# A nanobody against ribosomal silencing factor RsfS

Our target was ribosomal silencing factor RsfS, from unclassified Candidatus Omnitrophota.

Target sequence: MQPKRIALLSRDAALDKKAENPVILDVGKLTSVARYFVITHGNSDRHVKAIAENIIDTAKSKHLKVYHREGLEDGRWVLLDLGNVLVHVFYRETRDFYGLERLWGDAKKV

Starting nanobody, numbered sequentially like the target: QVQLVESGGGLVQPGRSLRLSCAASGYTGVFSLMAWYRQAPGKQRELVASIFIDGRTYYADSVKGRFTISRDNGKNTVYLQMNSLKPEDTAVYYCNVGPPPYWGQGTQVTVSS

Folding the sequences together gives this model.
């Protein structure tokens, strides 16, 4: 599956669990770490966990490998590594605080 | 258990330099983002600089050109080189890493005649 379709699938899976303000950043010309970042948030640790788990389940249903996951247990900042797509699910207050989007402020939004 | 240990703070005269370091122990991976925050008395904690796993950096405008953040992924350590220090840089400096997020206990930097 093409990286952009994986990013869109991840965004849609997040929205299915009412994730807020999802953003897809095209970072392929800026870093070799990934082609796309998908960034969104939930309003509680349980909401963040539900969003992240639905993305994992959706990826598995499409036979996509989840290479790595961090932060799922505490629900404050979750990273899901889908290879060419990195998904960040934040608790609402931590999204702006850690400045990930400022770090990538020159990336094009999809 | 993950522990962050900051070092390198102190009292210096204006115009001098300090180098902060923060080593993470108890974590087997490499953190995607490492950062320095600072908090002056009576103010909110603010982001000073951050560095992503690939070396991409961000700097607050107040420190751009004077401070340099770097990281050693093999040692899970982040550094802050602080040049041309000003009294306005006086604060407790905290290191931060994630995901998952962890915080150091802070190191005092005081810039005074």
């Amino acid at each position: 599956m093409q990286p952009k379709r994986i990013a869109l699938l991840s965004r849609d899976a997040a929205l299915d669990k009412k994730a807020e303000n999802p953003v897809i950043l095209d970072v392929g010309k800026l870093t070799s770490v990934a082609r796309y970042f998908v960034i969104t948030h939930g309003n509680s640790d349980r909401h963040v966990k539900a969003i992240a788990e639905n993305i994992i389940d959706t990826a598995k249903s499409k036979h996509l490998k989840v290479y790595h996951r961090e932060g799922l247990e505490d629900g404050r900042w979750v990273l899901l590594d889908l290879g060419n797509v990195l998904v960040h699910v934040f608790y609402r207050e931590t999204r702006d605080f850690y400045g990930l989007e400022r770090l990538w402020g020159d990336a094009k939004k999809v | 258990q993950v522990q962050l240990v900051e070092s390198g703070g102190g009292l210096v005269q204006p115009g001098r330099s300090l180098r902060l370091s923060c080593a993470a122990s108890g974590y087997t991976g490499v953190f995607s983002l490492m950062a320095w925050y600072r908090q002056a008395p009576g103010k909110q904690r603010e982001l000073v600089a951050s560095i992503f796993i690939d070396g991409r950096t961000y700097y607050a405008d107040s420190v751009k050109g004077r401070f340099t953040i770097s990281r050693d992924n093999g040692k899970n350590t982040v550094y802050l080189q602080m040049n041309s220090l000003k009294p306005e840089d006086t604060a407790v400096y905290y290191c931060n890493v994630g995901p998952p997020p962890y915080w150091g206990q802070g190191t005092q930097v005081t810039v005074s005649s």

Every structure and binding outcome here was predicted by a computer model, and none was measured.

## 1. p.Phe52Leu

We began in the nanobody's CDR2 loop, with p.Phe52Leu. The phenylalanine lay against a hydrophobic patch formed by the target's Val33, Phe37, Leu100, Leu103 and Trp104.

Predicted affinity fell sharply, and the model could no longer place the nanobody reliably. Leucine is also hydrophobic, but its branched shape may have fitted these surroundings poorly. We kept the starting design.

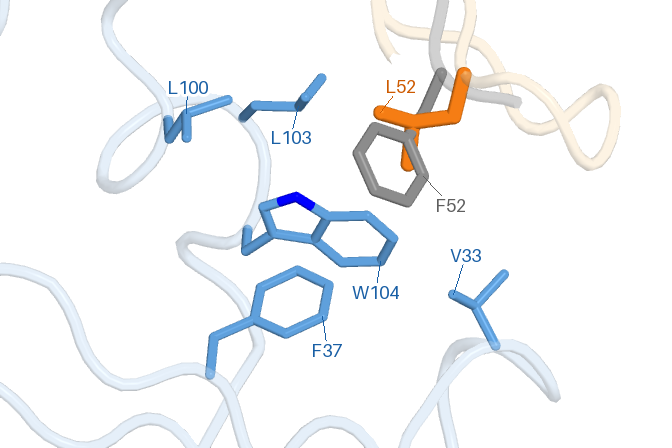
The p.Phe52Leu change near target Val33, Phe37, Leu100, Leu103 and Trp104, with the old side chain gray, the new one orange and target residues blue. The close-ups each come from a single predicted structure, whose polar contacts are dashed; the discussion ignores those that don't recur across predictions.

## 2. p.Leu33Ile/p.Phe52Asn

This mutant changed the same phenylalanine together with Leu33 in CDR1, which rested on the target's Trp77.

Predicted affinity rose, and this became the best design so far. Ile33 kept Trp77 and also reached target Leu103, while Asn52 retained only Trp104. Nearby, the nanobody's Asp54 gained a hydrogen bond to the backbone of target Ser32. Its Tyr27 lost a hydrogen bond to target Glu70, and its Asn96 eased away from target Tyr98.

So an aromatic ring at position 52 was not essential, at least alongside Ile33. Perhaps the smaller residue let the loops settle differently, but we cannot divide the credit between the two changes.

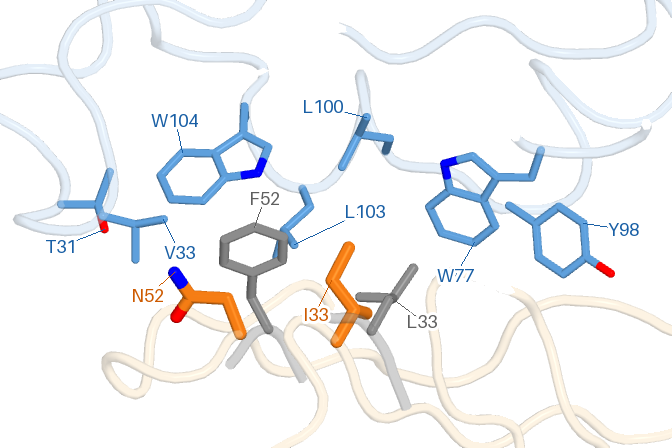
The p.Leu33Ile/p.Phe52Asn changes, with target residues including Val33, Trp77, Leu103 and Trp104.

## 3. p.Thr57Ala

Next came Thr57 in CDR2, which only grazed the target's Leu103.

With alanine there, predicted affinity was essentially unchanged. The new residue made the same glancing contact, suggesting that threonine's hydroxyl and branching contributed little. The change was not carried forward.

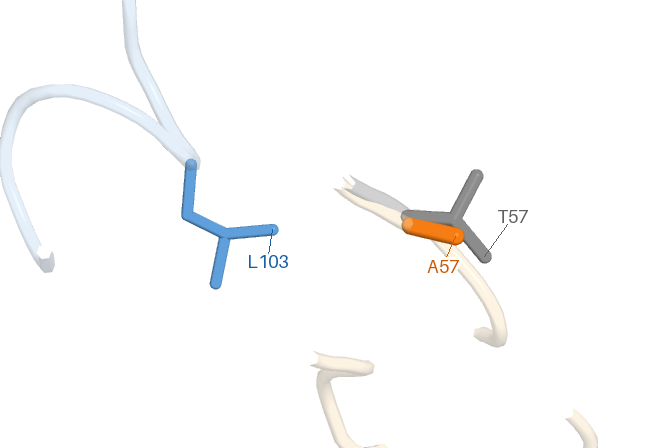
The p.Thr57Ala change beside target Leu103.

## 4. p.Pro99Ile

Now to CDR3, where Pro99 sat against Trp77 and Leu79, both on a strand of the target.

The isoleucine mutant came out far behind in the prediction, with no dependable binding arrangement. Proline offers a compact nonpolar surface and also restricts the backbone. Isoleucine preserves the nonpolar character, so the missing quality was probably shape or stiffness. Pro99 stayed.

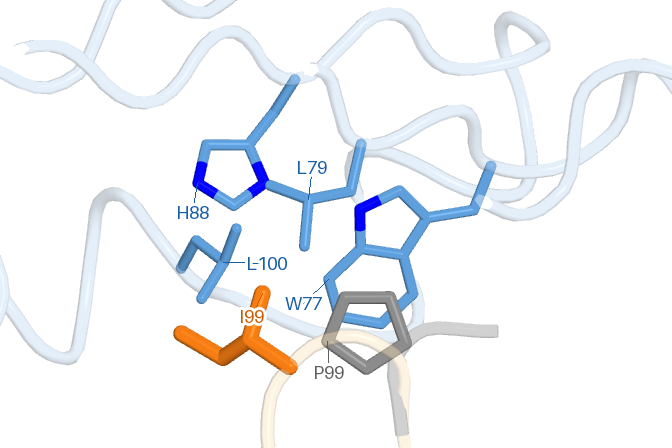
The p.Pro99Ile change near target Trp77, Leu79, His88 and Leu100.

## 5. p.Pro101Ser

Two residues along, another CDR3 proline, Pro101, touched the target's Trp77 and Tyr98.

Serine here was computed to be favorable. It gave up Trp77 but stayed against Tyr98 and formed a hydrogen bond with it. Unlike proline, serine can donate hydrogen bonds, and that polar contact plausibly outweighed the lost packing. Ser101 joined Ile33 and Asn52 in the best design so far.

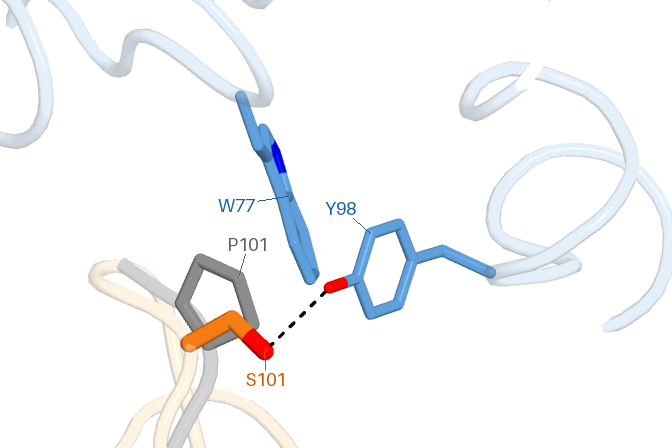
The p.Pro101Ser change with target Trp77 and Tyr98.

## 6. p.Tyr58Arg

Back in CDR2, Tyr58 leaned on Arg102 and Leu103 in a target helix. This mutant put an arginine in its place.

It scored far below the best design so far. The nanobody adopted a different pose, with Arg58 against target Phe97. Losing the ring, a good surface for both a leucine and the long side chain of an arginine, probably undermined the original arrangement. Repulsion from target Arg102 may have added to that. We retained the tyrosine.

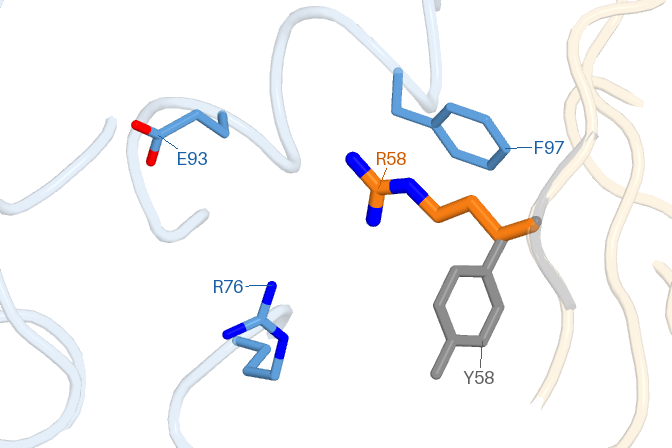
The p.Tyr58Arg change with target Arg76, Glu93 and Phe97, the old binder laid onto the new pose.

## 7. p.Tyr27Phe

This change removed the hydroxyl from Tyr27 in CDR1, a residue that by now had no consistent contact with the target.

The prediction hardly moved. Phenylalanine made no lasting contact either, which is understandable, since the hydrogen bond to target Glu70 had already gone in mutant 2. Tyr27 remained.

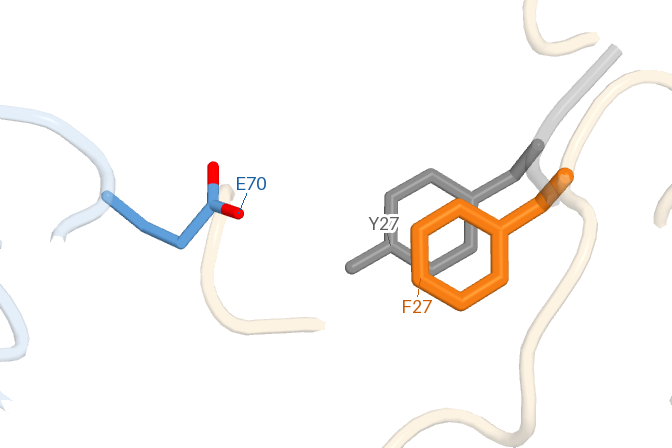
The p.Tyr27Phe change with target Glu70.

## 8. p.Arg56Thr/p.Pro99Met

Here two loops changed at once. In CDR2, Arg56 lay along the target's Leu30, Leu103 and Trp104, hydrogen-bonded to the backbone of Leu103 and formed a salt bridge with Asp106. In CDR3, Pro99 covered target Trp77 and Leu79.

Predicted affinity decreased greatly, and the model found no convincing complex. Threonine lacks arginine's reach and charge, while methionine lacks proline's rigidity. Either could have been responsible, and neither was kept.

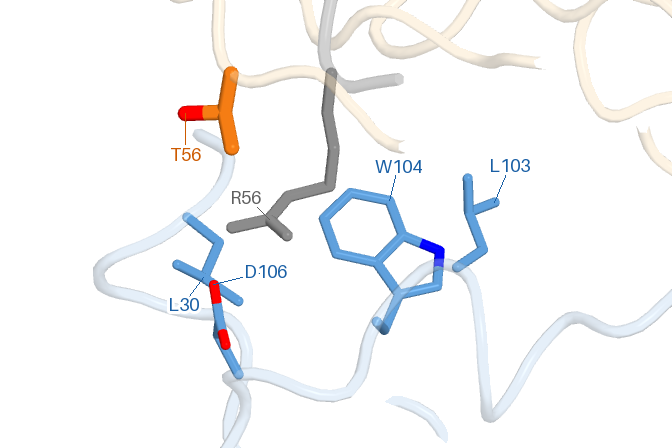
The p.Arg56Thr change with target Leu30, Leu103, Trp104 and Asp106.

## 9. p.Tyr58Glu

We returned to Tyr58, the ring resting on target Arg102 and Leu103, this time with a negatively charged replacement.

The mutant came out well behind in the prediction and was set aside. Again the pose shifted: Glu58 formed a salt bridge with target Arg76, rather than Arg102, and touched Phe97. Notice that opposite charges gave similar results. That points to the loss of the tyrosine as the shared cause, and shows that a new salt bridge need not mean a better interface.

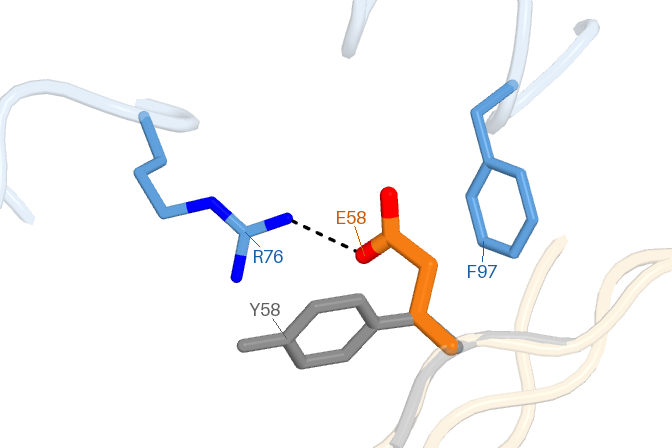
The p.Tyr58Glu change with target Arg76 and Phe97, the old binder laid onto the new pose.

## 10. p.Asp54Ile/p.Asn96Trp

Asp54 in CDR2 hydrogen-bonded to a target loop, at Thr31 and the backbone of Ser32. Asn96 in CDR3 merely brushed target Tyr98. Both became hydrophobic in this mutant.

Predicted affinity fell a long way, leaving no trustworthy pose to inspect. Isoleucine's side chain cannot make aspartate's hydrogen bonds, and tryptophan may have crowded the base of CDR3. This pair could not tell us which mattered more, and both were dropped.

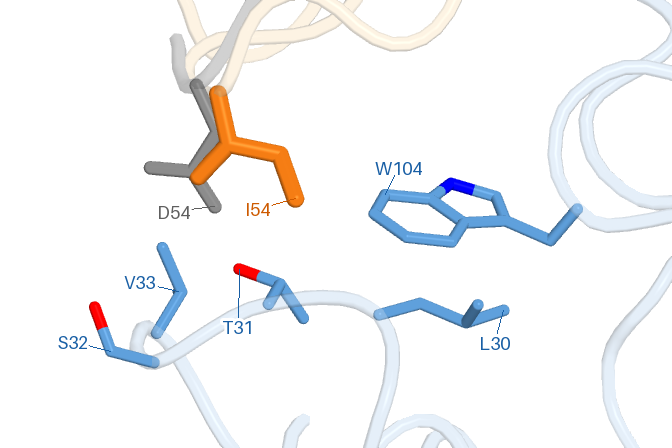
The p.Asp54Ile change near target Leu30, Thr31, Ser32, Val33 and Trp104.

## 11. p.Tyr27Phe/p.Asp54Tyr

This mutant combined phenylalanine at position 27, where tyrosine had no regular target partner, with tyrosine in place of Asp54, the partner of target Thr31 and Ser32.

It was computed to be highly unfavorable, and its placement was uncertain. Because p.Tyr27Phe alone had been neutral, suspicion fell on position 54. Tyrosine can form hydrogen bonds, but its hydroxyl sits beyond a bulky, uncharged ring, probably too far out to stand in for aspartate. The best design so far stood.

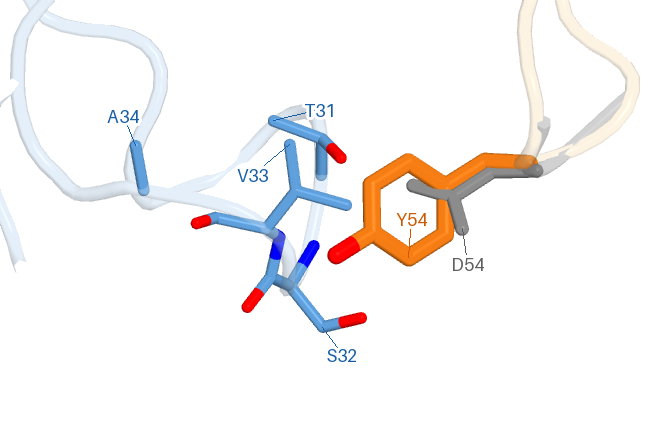
The p.Asp54Tyr change near target Thr31, Ser32, Val33 and Ala34, the variant laid onto the earlier design's pose.

## 12. p.Arg56Gly/p.Thr57Arg

These changes effectively moved an arginine one place along CDR2. Arg56 had engaged target Leu30, Leu103, Trp104 and Asp106, whereas Thr57 only skimmed Leu103.

Predicted affinity decreased steeply. Gly56 and Arg57 each made only faint contact with Leu103, and the salt bridge was gone. The nanobody's Ile33 picked up target Leu100 and Trp104, and its Asp54 pressed against target Thr31, but these gains did not compensate. Neighboring side chains often point in different directions, so the arginine apparently had to be at position 56, where we left it.

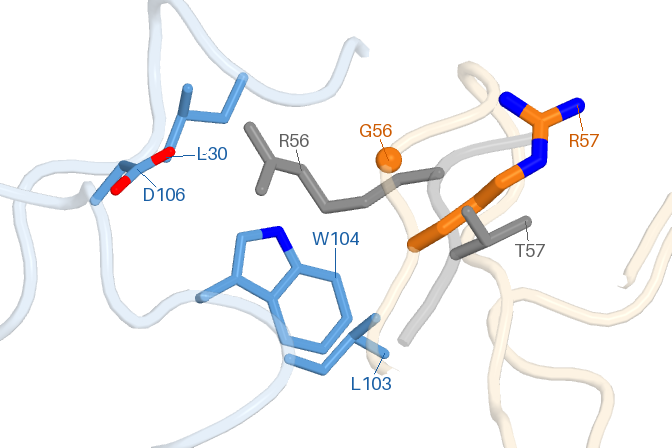
The p.Arg56Gly/p.Thr57Arg changes with target Leu30, Leu103, Trp104 and Asp106.

## 13. p.Arg56Trp

Now Arg56 alone became tryptophan. Recall that it combined nonpolar contacts at target Leu30, Leu103 and Trp104 with a backbone hydrogen bond and the salt bridge to Asp106.

The mutant scored far below the best design so far, and the model could not settle on a pose. Tryptophan has ample nonpolar surface but no positive charge. Together with the threonine and glycine mutants, this suggested that the site called for a long, flexible side chain with a charged tip. Arg56 was retained.

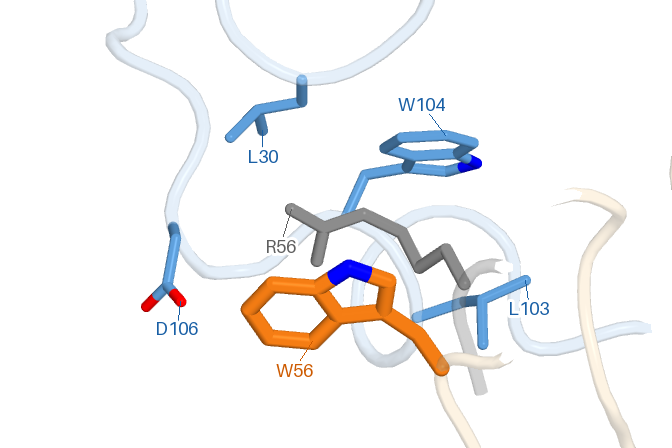
The p.Arg56Trp change with target Leu30, Leu103, Trp104 and Asp106.

## 14. p.Asp54Leu

Here Asp54, with its hydrogen bonds to target Thr31 and Ser32, was replaced by leucine and nothing else changed.

Predicted affinity dropped heavily, and no reliable complex emerged. Leucine resembles aspartate in size and branching, so the likely problem was losing the carboxylate that met the target loop. That reading also fitted the isoleucine and tyrosine mutants. We kept Asp54.

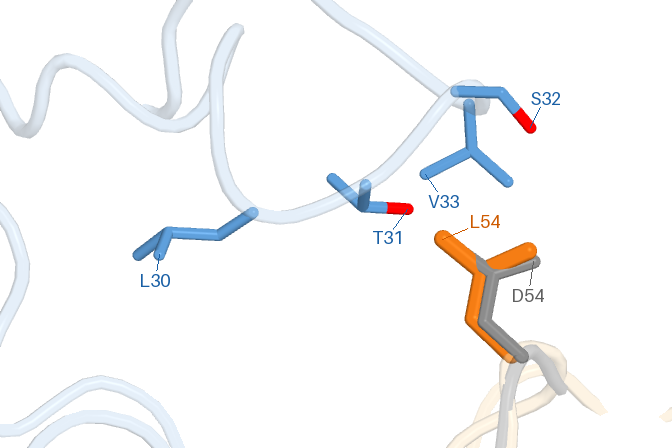
The p.Asp54Leu change near target Leu30, Thr31, Ser32 and Val33, the variant laid onto the earlier design's pose.

## 15. p.Asn96Trp/p.Pro99Trp

Two tryptophans went into CDR3, replacing Asn96, at the fringe of target Tyr98, and Pro99, seated on target Trp77 and Leu79.

The pair was computed to be strongly unfavorable, without a credible docking position, and was discarded. Such large rings may not have fitted in this short loop. Every replacement of Pro99 had now accompanied a large predicted loss, while p.Asn96Trp was never tested alone.

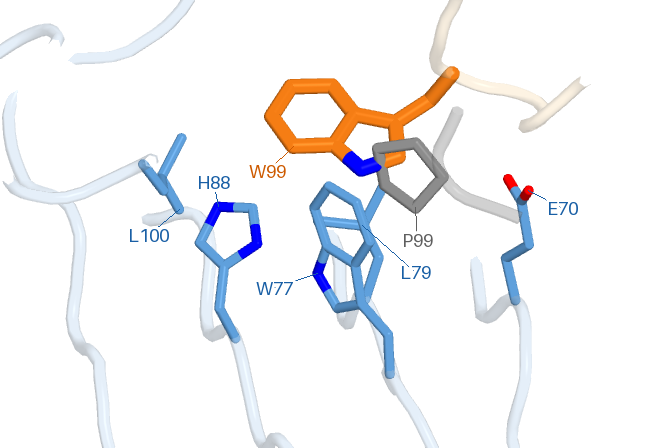
The p.Pro99Trp change near target Glu70, Trp77, Leu79, His88 and Leu100.

## 16. p.Gly29Ser

In CDR1, Gly29 had no persistent contact with the target. This mutant gave it a serine side chain.

Predicted affinity increased greatly, and the change was kept. Ser29 itself still stayed clear of the target. However, the nanobody's Phe31 now lay against target Val33, Leu79 and Asp81, while its framework Trp103 lost contact with target Tyr98. Serine allows fewer backbone conformations than glycine, so it may have favored a loop shape that presented Phe31 to the target.

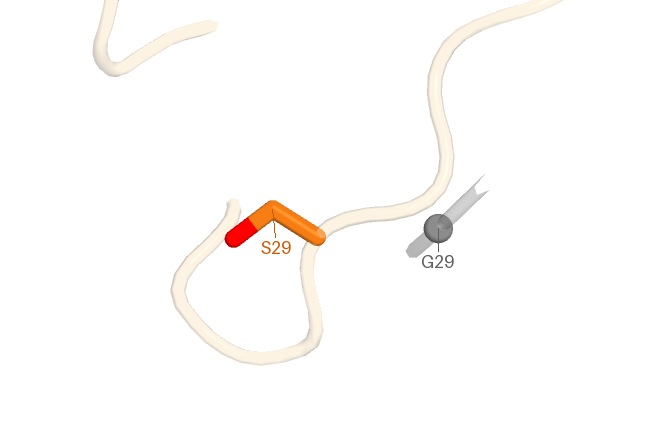
The p.Gly29Ser change, with no target residue close enough to be drawn.

## What the predictions favored

The best design overall carried p.Gly29Ser/p.Leu33Ile/p.Phe52Asn/p.Pro101Ser. It came out far ahead of the starting nanobody in the prediction, with a confidently modelled interface.

Final sequence: QVQLVESGGGLVQPGRSLRLSCAASGYTSVFSIMAWYRQAPGKQRELVASINIDGRTYYADSVKGRFTISRDNGKNTVYLQMNSLKPEDTAVYYCNVGPPSYWGQGTQVTVSS

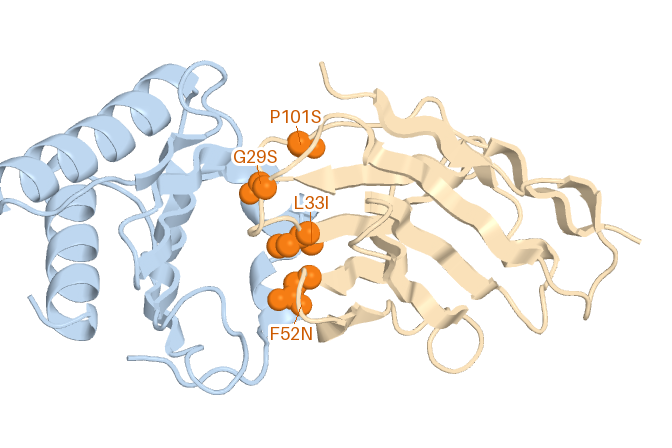
The whole final complex, with the target pale blue, the binder pale orange and side chains that differ from the start as orange spheres.

So what did this target want? The predictions favored nonpolar cover over its strands and nearby residues. The binder's Phe31 met target Val33, Leu79, Asp81 and Leu86, apparently helped by Ser29. Its Ile33 met target Trp77 and Leu103, and its compact Pro99 met Trp77 and Leu79.

In CDR2, they favored specific chemistry: a short, acidic Asp54 for target Thr31 and Ser32; a long, positive Arg56 running past Leu30, Leu103 and Trp104 to Asp106; and an aromatic Tyr58 against Leu103 and Arg102, hydrogen-bonding to the latter. Small polar residues also had a place, with the binder's Ser101 bonding to target Tyr98 and its Asn52, in company with Ile33, touching Trp104. Framework Tyr37, Arg45 and Trp103 gathered around target Phe97, and binder Pro100 touched target Glu70, though none of these was varied.

Binder positions 27 and 57 tolerated the modest changes tried singly. The predictions argued against leucine at 52 in the starting design, hydrophobic or aromatic residues at 54, removing or shifting Arg56, either charge at 58, and larger side chains in place of Pro99.